# A nanobody against an MpsC domain, side chain by side chain

The target was a Clostridiaceae protein containing the MpsC domain of a Na+-translocating membrane potential-generating system: MLSKERSKILKIVDEVYKYFIEHTHTCHITSTIDFNEAETNIKFKVRLKDKKEMQDVIEHLDKLFSVQRYREVEELYWNLTGDCYTSDETNLVGMMVDDFKIEAEDEVLRLYLVRRR

The starting binder was a nanobody of 125 residues: QVQLQESGGGLVQAGGSLRLSCTTSGFTKGLGILSWFRQAPGEEREFVGAIDWFDGTTDYADSVEGRFTISRDNAKNTFYLQMNSLKTEDTAVYYCARSQYNPPGYRSPEAYDVWGQGTQVTVSS

The site spanned a target helix bearing Gln55, Ile58 and Asp62, a loop from Ser66 to Arg69, and strand residues Asp98 to Glu105, Tyr112 and Val114. Numbering ran sequentially along each chain, without an antibody scheme.

All structures and effects of sequence changes were computed, not measured. Each candidate was built on the best design so far, the incumbent, and compared with it.

## The strand and its neighbouring helix

The first candidate combined Asp52→Thr in CDR2 with Tyr101→Leu in CDR3. Asp52 had formed a salt bridge with target Lys101, while Tyr101 had rested against target Ile58 and Ile102. Under these changes the predicted interface became weaker, and the start remained the incumbent. No reliable pose emerged; either the lost charge or the lost ring might have been responsible.

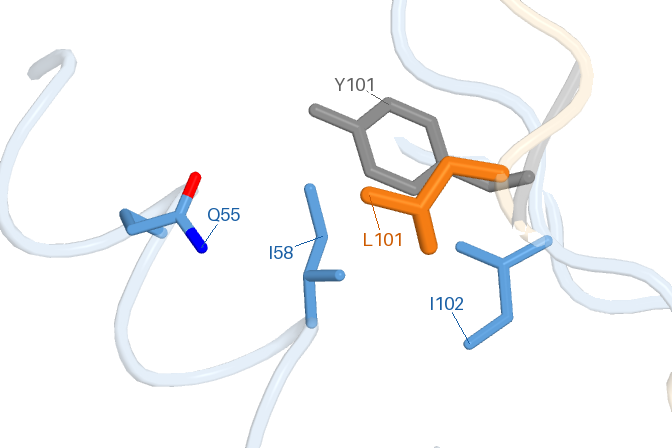
Tyr101→Leu, with the old side chain gray, the new one orange, and target Gln55, Ile58 and Ile102 blue. Each close-up shows one of several predicted models, with close polar atoms joined by dashes; the discussion ignores those that don't recur across predictions.

Next came Gly30→Ala in CDR1 and Asn102→Asp in CDR3. The glycine backbone had hydrogen-bonded to target Asp99, and the asparagine to target Glu103. When both changes were made, predicted binding fell sharply, and the pair was dropped. The geometry was uncertain, but an added methyl could have crowded CDR1, and aspartate could have repelled the target's glutamate.

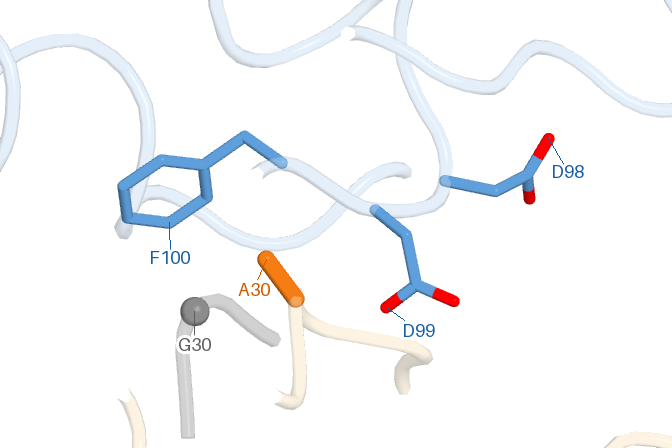
Gly30→Ala beside target Asp98, Asp99 and Phe100.

Thr28→Leu and Asn102→Ile replaced a CDR1 contact with target Gln68 and the hydrogen bond to target Glu103. This candidate was predicted to bind about as strongly as the incumbent, which stayed. Leu28 found no lasting partner, though binder Phe27 settled against target residues 66 to 68. Ile102 lay against target Lys101 and Glu103, pairing its backbone with target Ile102 and Ala104. Gains and losses may have cancelled.

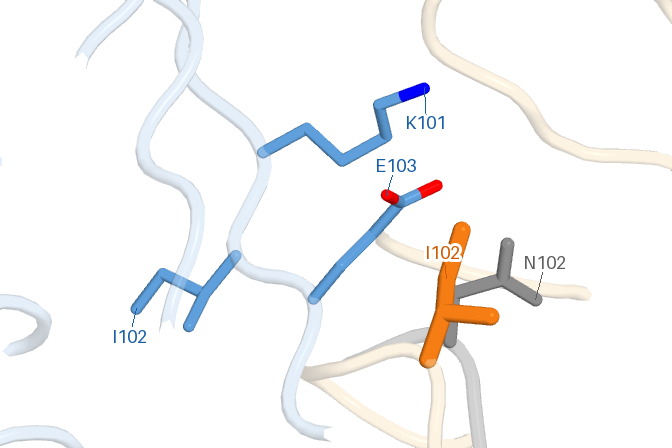
Asn102→Ile beside target Lys101, Ile102 and Glu103.

Phe54→Leu in CDR2 arrived with Gln100→Arg and Pro103→Thr in CDR3. Phe54 had covered target residues 99 to 101 and 112 to 114, Gln100 had hydrogen-bonded to target Asp62, and Pro103 had lacked a steady partner. Relative to the incumbent, the trio made the modelled interaction stronger and was carried forward.

Arg100 formed a salt bridge with target Asp62 and a hydrogen bond with target Ser66. Leu54 kept most of the ring's contacts, and Thr103 grazed target Ala104. Binder Phe27 met the target loop, while binder Asn102 lost its hydrogen bond. Pairing a positive side chain with the acidic helix plausibly helped, although no change was tested alone.

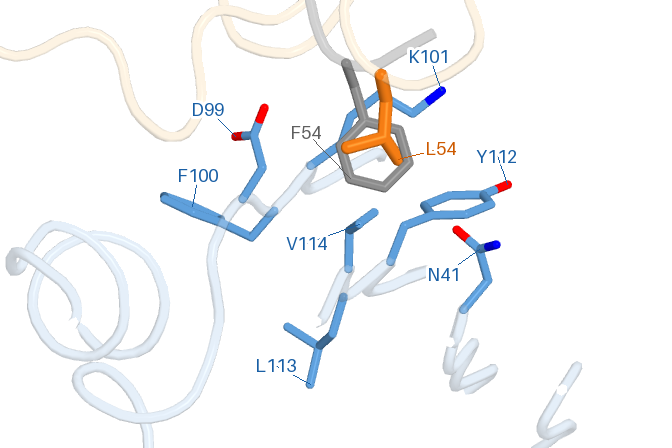
Phe54→Leu among target Asp99, Phe100, Lys101, Tyr112 and Val114.

## CDR3 along the strand edge

Asn102→Trp changed a residue that by now only brushed target Glu103. It improved predicted binding and joined the incumbent. Trp102 leaned on that glutamate and made backbone hydrogen bonds with target Ile102 and Ala104. Binder Tyr101 traded a hydrogen bond to target Asp62 for one to Gln55, and binder Arg100 packed against target Asp62 while releasing Ser66. Isoleucine had made the same backbone pairing without a net gain, so the broad indole, or these neighbouring adjustments, may have mattered too.

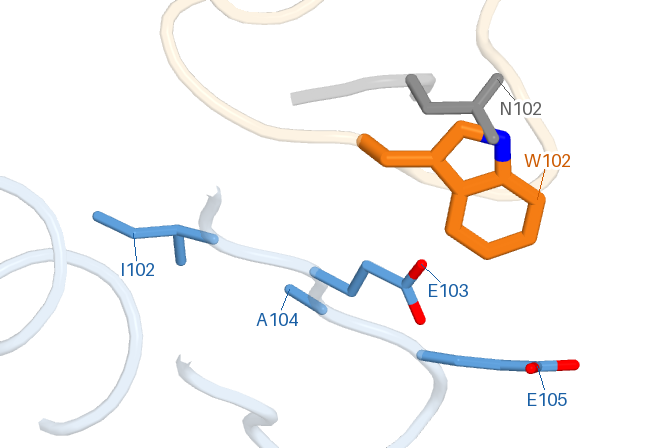
Asn102→Trp along target Ile102 to Glu105.

Asp55→Pro in CDR2 was paired with Pro104→Met in CDR3. Asp55 had formed a salt bridge with target Lys101, and Pro104 had rested on target Glu105. Under these changes the computed interface became weaker, so neither was kept. The bridge vanished, and new hydrogen bonds, including one from the Met104 backbone to target Glu105, apparently did not compensate. Adding or removing proline could also have disturbed either loop.

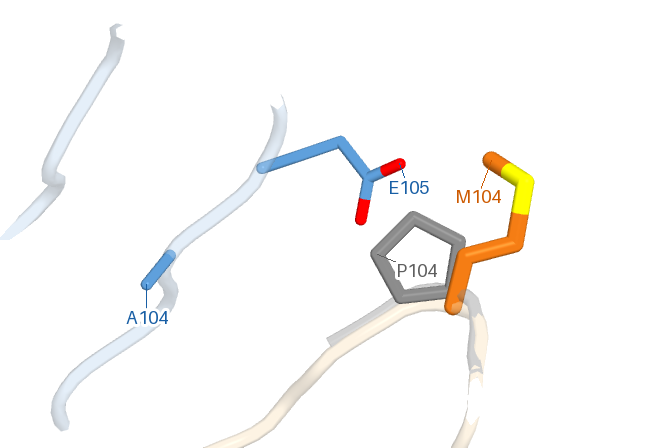
Pro104→Met beside target Ala104 and Glu105.

Pro104→Tyr alone altered the same contact with target Glu105. With this change made, predicted binding dropped steeply, and proline stayed. Tyrosine still touched the glutamate, but binder Tyr101 lost its hydrogen bond to target Gln55. Proline restricts backbone rotation, so it may have been holding CDR3 in shape.

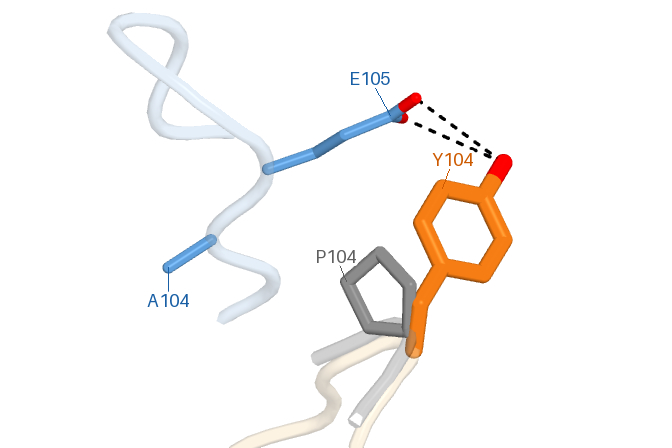
Pro104→Tyr beside target Ala104 and Glu105.

## CDR1 at the target loop, CDR3 at the strand's end

Lys29→Leu, Asp52→Glu and Pro104→Lys came together. Lys29, in CDR1, had hydrogen-bonded to the backbone of target Phe65, Val67, Gly94 and Val97 while lying against residues 98 to 100. Asp52 had paired with target Lys101, and Pro104 with Glu105. This candidate was predicted to bind far more weakly than the incumbent and was set aside. It had no dependable pose, but leucine could not have supplied lysine's side-chain hydrogen bonds.

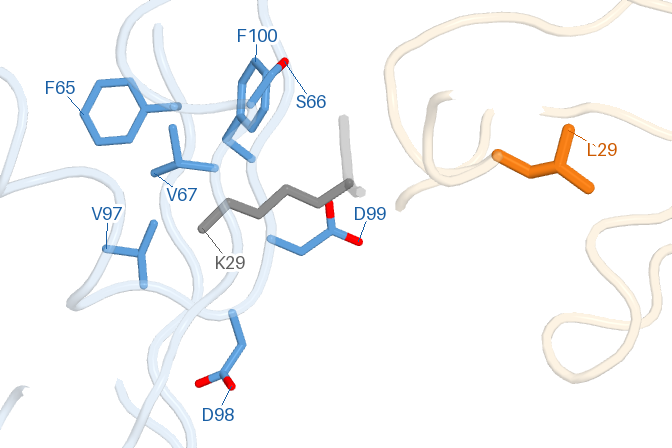
Lys29→Leu, laid onto the earlier design's pose, near target Phe65, Val67 and Val97.

Another candidate joined Lys29→Leu to Tyr101→Gln and Trp102→Tyr. Lys29 had held the target backbone, Tyr101 had contacted target Gln55, Ile58, Ile102 and Ala104, and Trp102 had lined the strand. Relative to the incumbent, these changes made the predicted interaction much weaker and were discarded. The binder could not be placed with confidence, perhaps because CDR1 and CDR3 were disturbed at once.

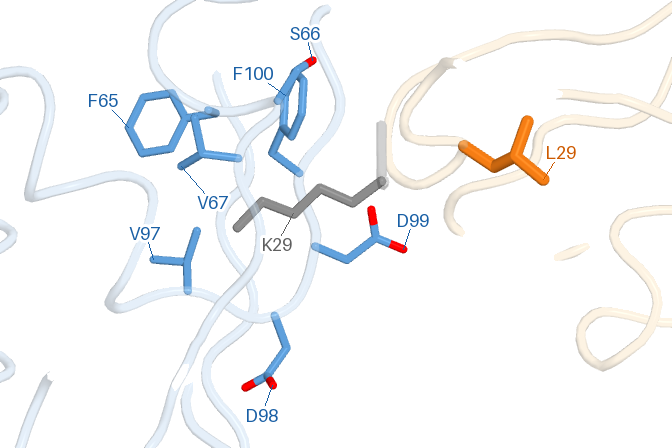
Lys29→Leu, overlaid on the earlier pose, near target Ser66, Asp98 and Phe100.

Lys29→Met altered only the side chain that had bonded to the target backbone. It greatly weakened predicted binding, and lysine was retained. No trustworthy pose resulted, but the chemistry was informative. Methionine is long and flexible like lysine, yet lacks the ammonium group that donates hydrogen bonds to backbone carbonyls. Shape alone therefore seemed insufficient.

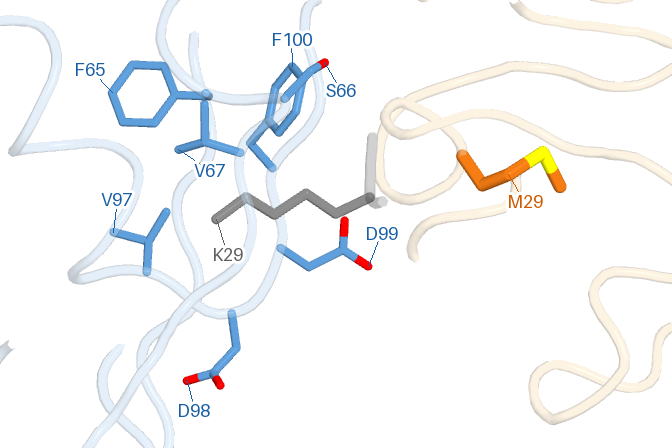
Lys29→Met, overlaid on the earlier pose, near target Phe65, Val67 and Val97.

Gly30→Val and Pro104→Tyr changed the residues touching target Asp99 and Glu105, respectively. Under this pair the modelled interface became far weaker, and the incumbent stood. The new contacts could not be assigned. Because Pro104→Tyr had been very costly alone, the result said little about valine.

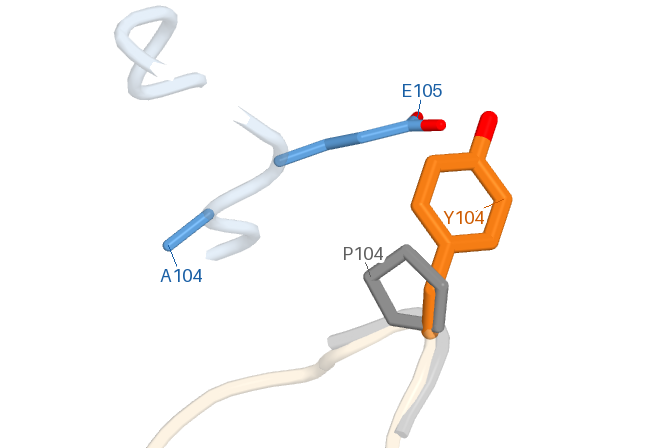
Pro104→Tyr, overlaid on the earlier pose, beside target Ala104 and Glu105.

Pro104→Glu put an acid where proline had met target Glu105. Once it was made, expected binding went down markedly, and the change was rejected. Glu104 sat close to target Glu105 and Asp106, and binder Tyr101 again lost its bond to target Gln55. Repulsion between like charges probably added to the loss of proline's rigidity.

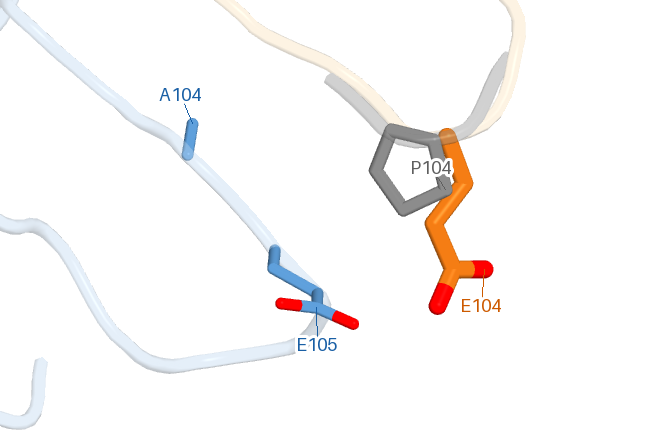
Pro104→Glu beside target Ala104 and Glu105.

Gly32→Phe in CDR1 accompanied Trp102→Tyr. Gly32 had made no persistent contact, whereas Trp102 had lain along target Ile102 to Ala104. This binder was predicted to bind much more weakly than the incumbent and was not kept. Without a credible pose, crowding by the new phenyl ring and loss of the indole's surface both remained possible causes.

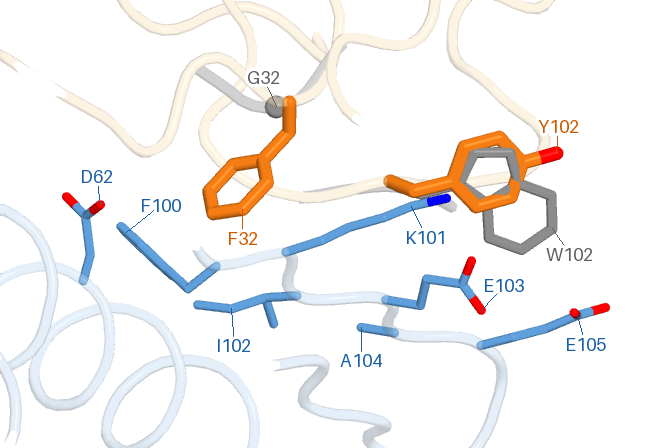
Trp102→Tyr and Gly32→Phe with target Asp62 and Phe100 to Glu105.

Lys29→Trp put a bulky ring in place of the amine that had bonded to the target backbone. Relative to the incumbent, it made the computed interaction far weaker, so lysine stayed. No clear placement emerged. A rigid, uncharged indole was presumably unable to reach the same cluster of carbonyls.

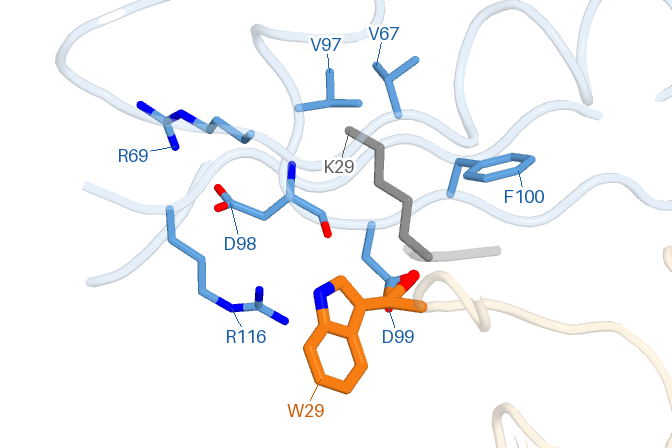
Lys29→Trp near target Val67, Arg69, Asp98 and Arg116.

Thr28→Asn, Lys29→Gly and Gly30→His rewrote a stretch of CDR1. Thr28 had no stable contact in the incumbent, Lys29 had engaged the target backbone, and Gly30 had bonded to target Asp99. The changes severely weakened predicted binding and were dropped. The pose was unresolved, though the other replacements of Lys29 suggested that its removal could have sufficed.

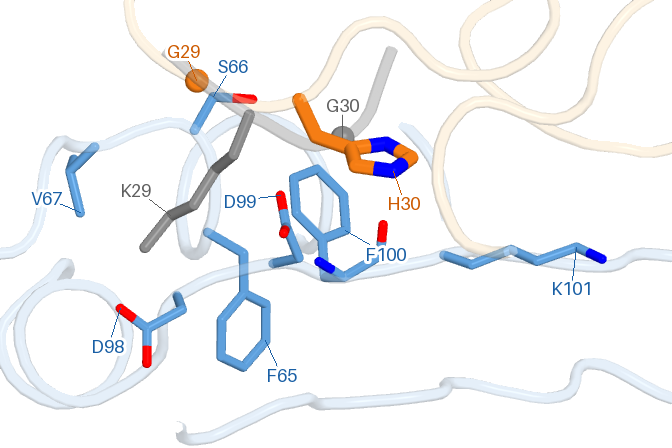
Lys29→Gly and Gly30→His near target Phe65 to Val67 and Asp98 to Lys101.

Pro104→Leu exchanged the ring resting on target Glu105 for a branched hydrocarbon. Under this change the predicted interface became much weaker, and proline remained. Leucine still lay against the glutamate, so the contacts did not explain the loss. Backbone restraint was again a plausible factor.

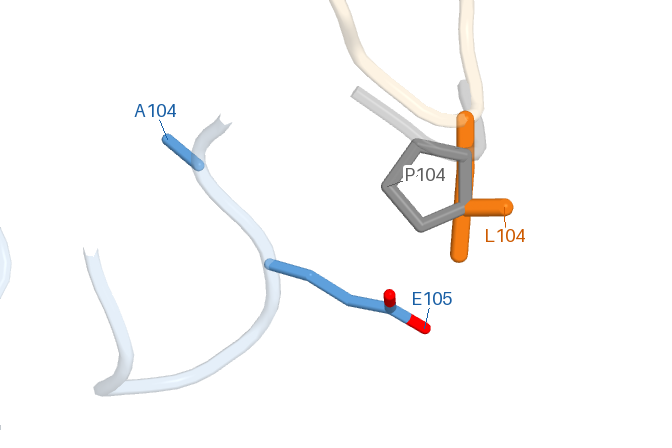
Pro104→Leu beside target Ala104 and Glu105.

## The face and edge of the sheet

Leu54→Phe restored the starting CDR2 residue, alongside Thr103→Ser. Leu54 had touched target Asp99, Lys101 and Val114, while Thr103 had skimmed target Ala104. With both changes made, predicted binding went up, and this candidate became the incumbent.

Phe54 additionally reached target Phe100 and Tyr112, while Ser103 stayed peripheral. Binder Asp52 packed against target Lys101, which lost its salt bridge to binder Asp55. The ring's wider coverage was a likely benefit, although serine's contribution could not be separated.

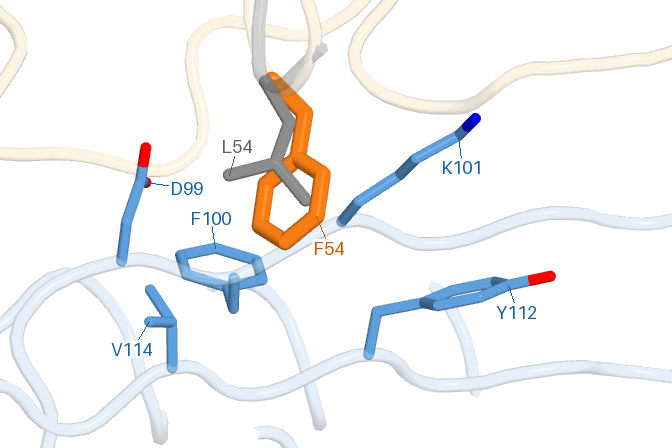
Leu54→Phe among target Asp99, Phe100, Lys101, Tyr112 and Val114.

## The whole interface

That candidate was the best overall, with predicted binding far stronger than the start's. It differed from the start by Gln100→Arg, Asn102→Trp and Pro103→Ser.

Its sequence was: QVQLQESGGGLVQAGGSLRLSCTTSGFTKGLGILSWFRQAPGEEREFVGAIDWFDGTTDYADSVEGRFTISRDNAKNTFYLQMNSLKTEDTAVYYCARSRYWSPGYRSPEAYDVWGQGTQVTVSS

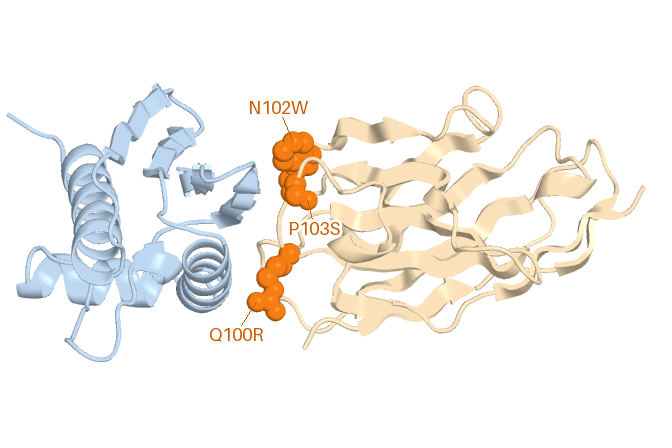
The final complex, with the target pale blue, the binder pale orange, and side chains differing from the start as orange spheres.

In CDR1, the predictions favored lysine at binder position 29, donating hydrogen bonds to the backbone of target Val67, Gly94 and Val97. They also appeared to favor glycine at 30, although it was never changed alone. In CDR2, the preferred design offered aspartate at 52 to target Lys101 and an aromatic ring at 54 to the sheet's face.

In CDR3, it placed a positive arginine at 100 against target Asp62 and a tyrosine at 101 between helix and strand, where it could both pack and hydrogen-bond. Single changes gave firmer support to tryptophan at 102 and proline at 104, while 103 contributed little contact.

The predictions argued most clearly against replacing binder Lys29 with an uncharged residue or giving up Pro104. More tentatively, they disfavored bulk at binder Gly30 or Gly32, and acidic side chains facing target Glu103 and Glu105.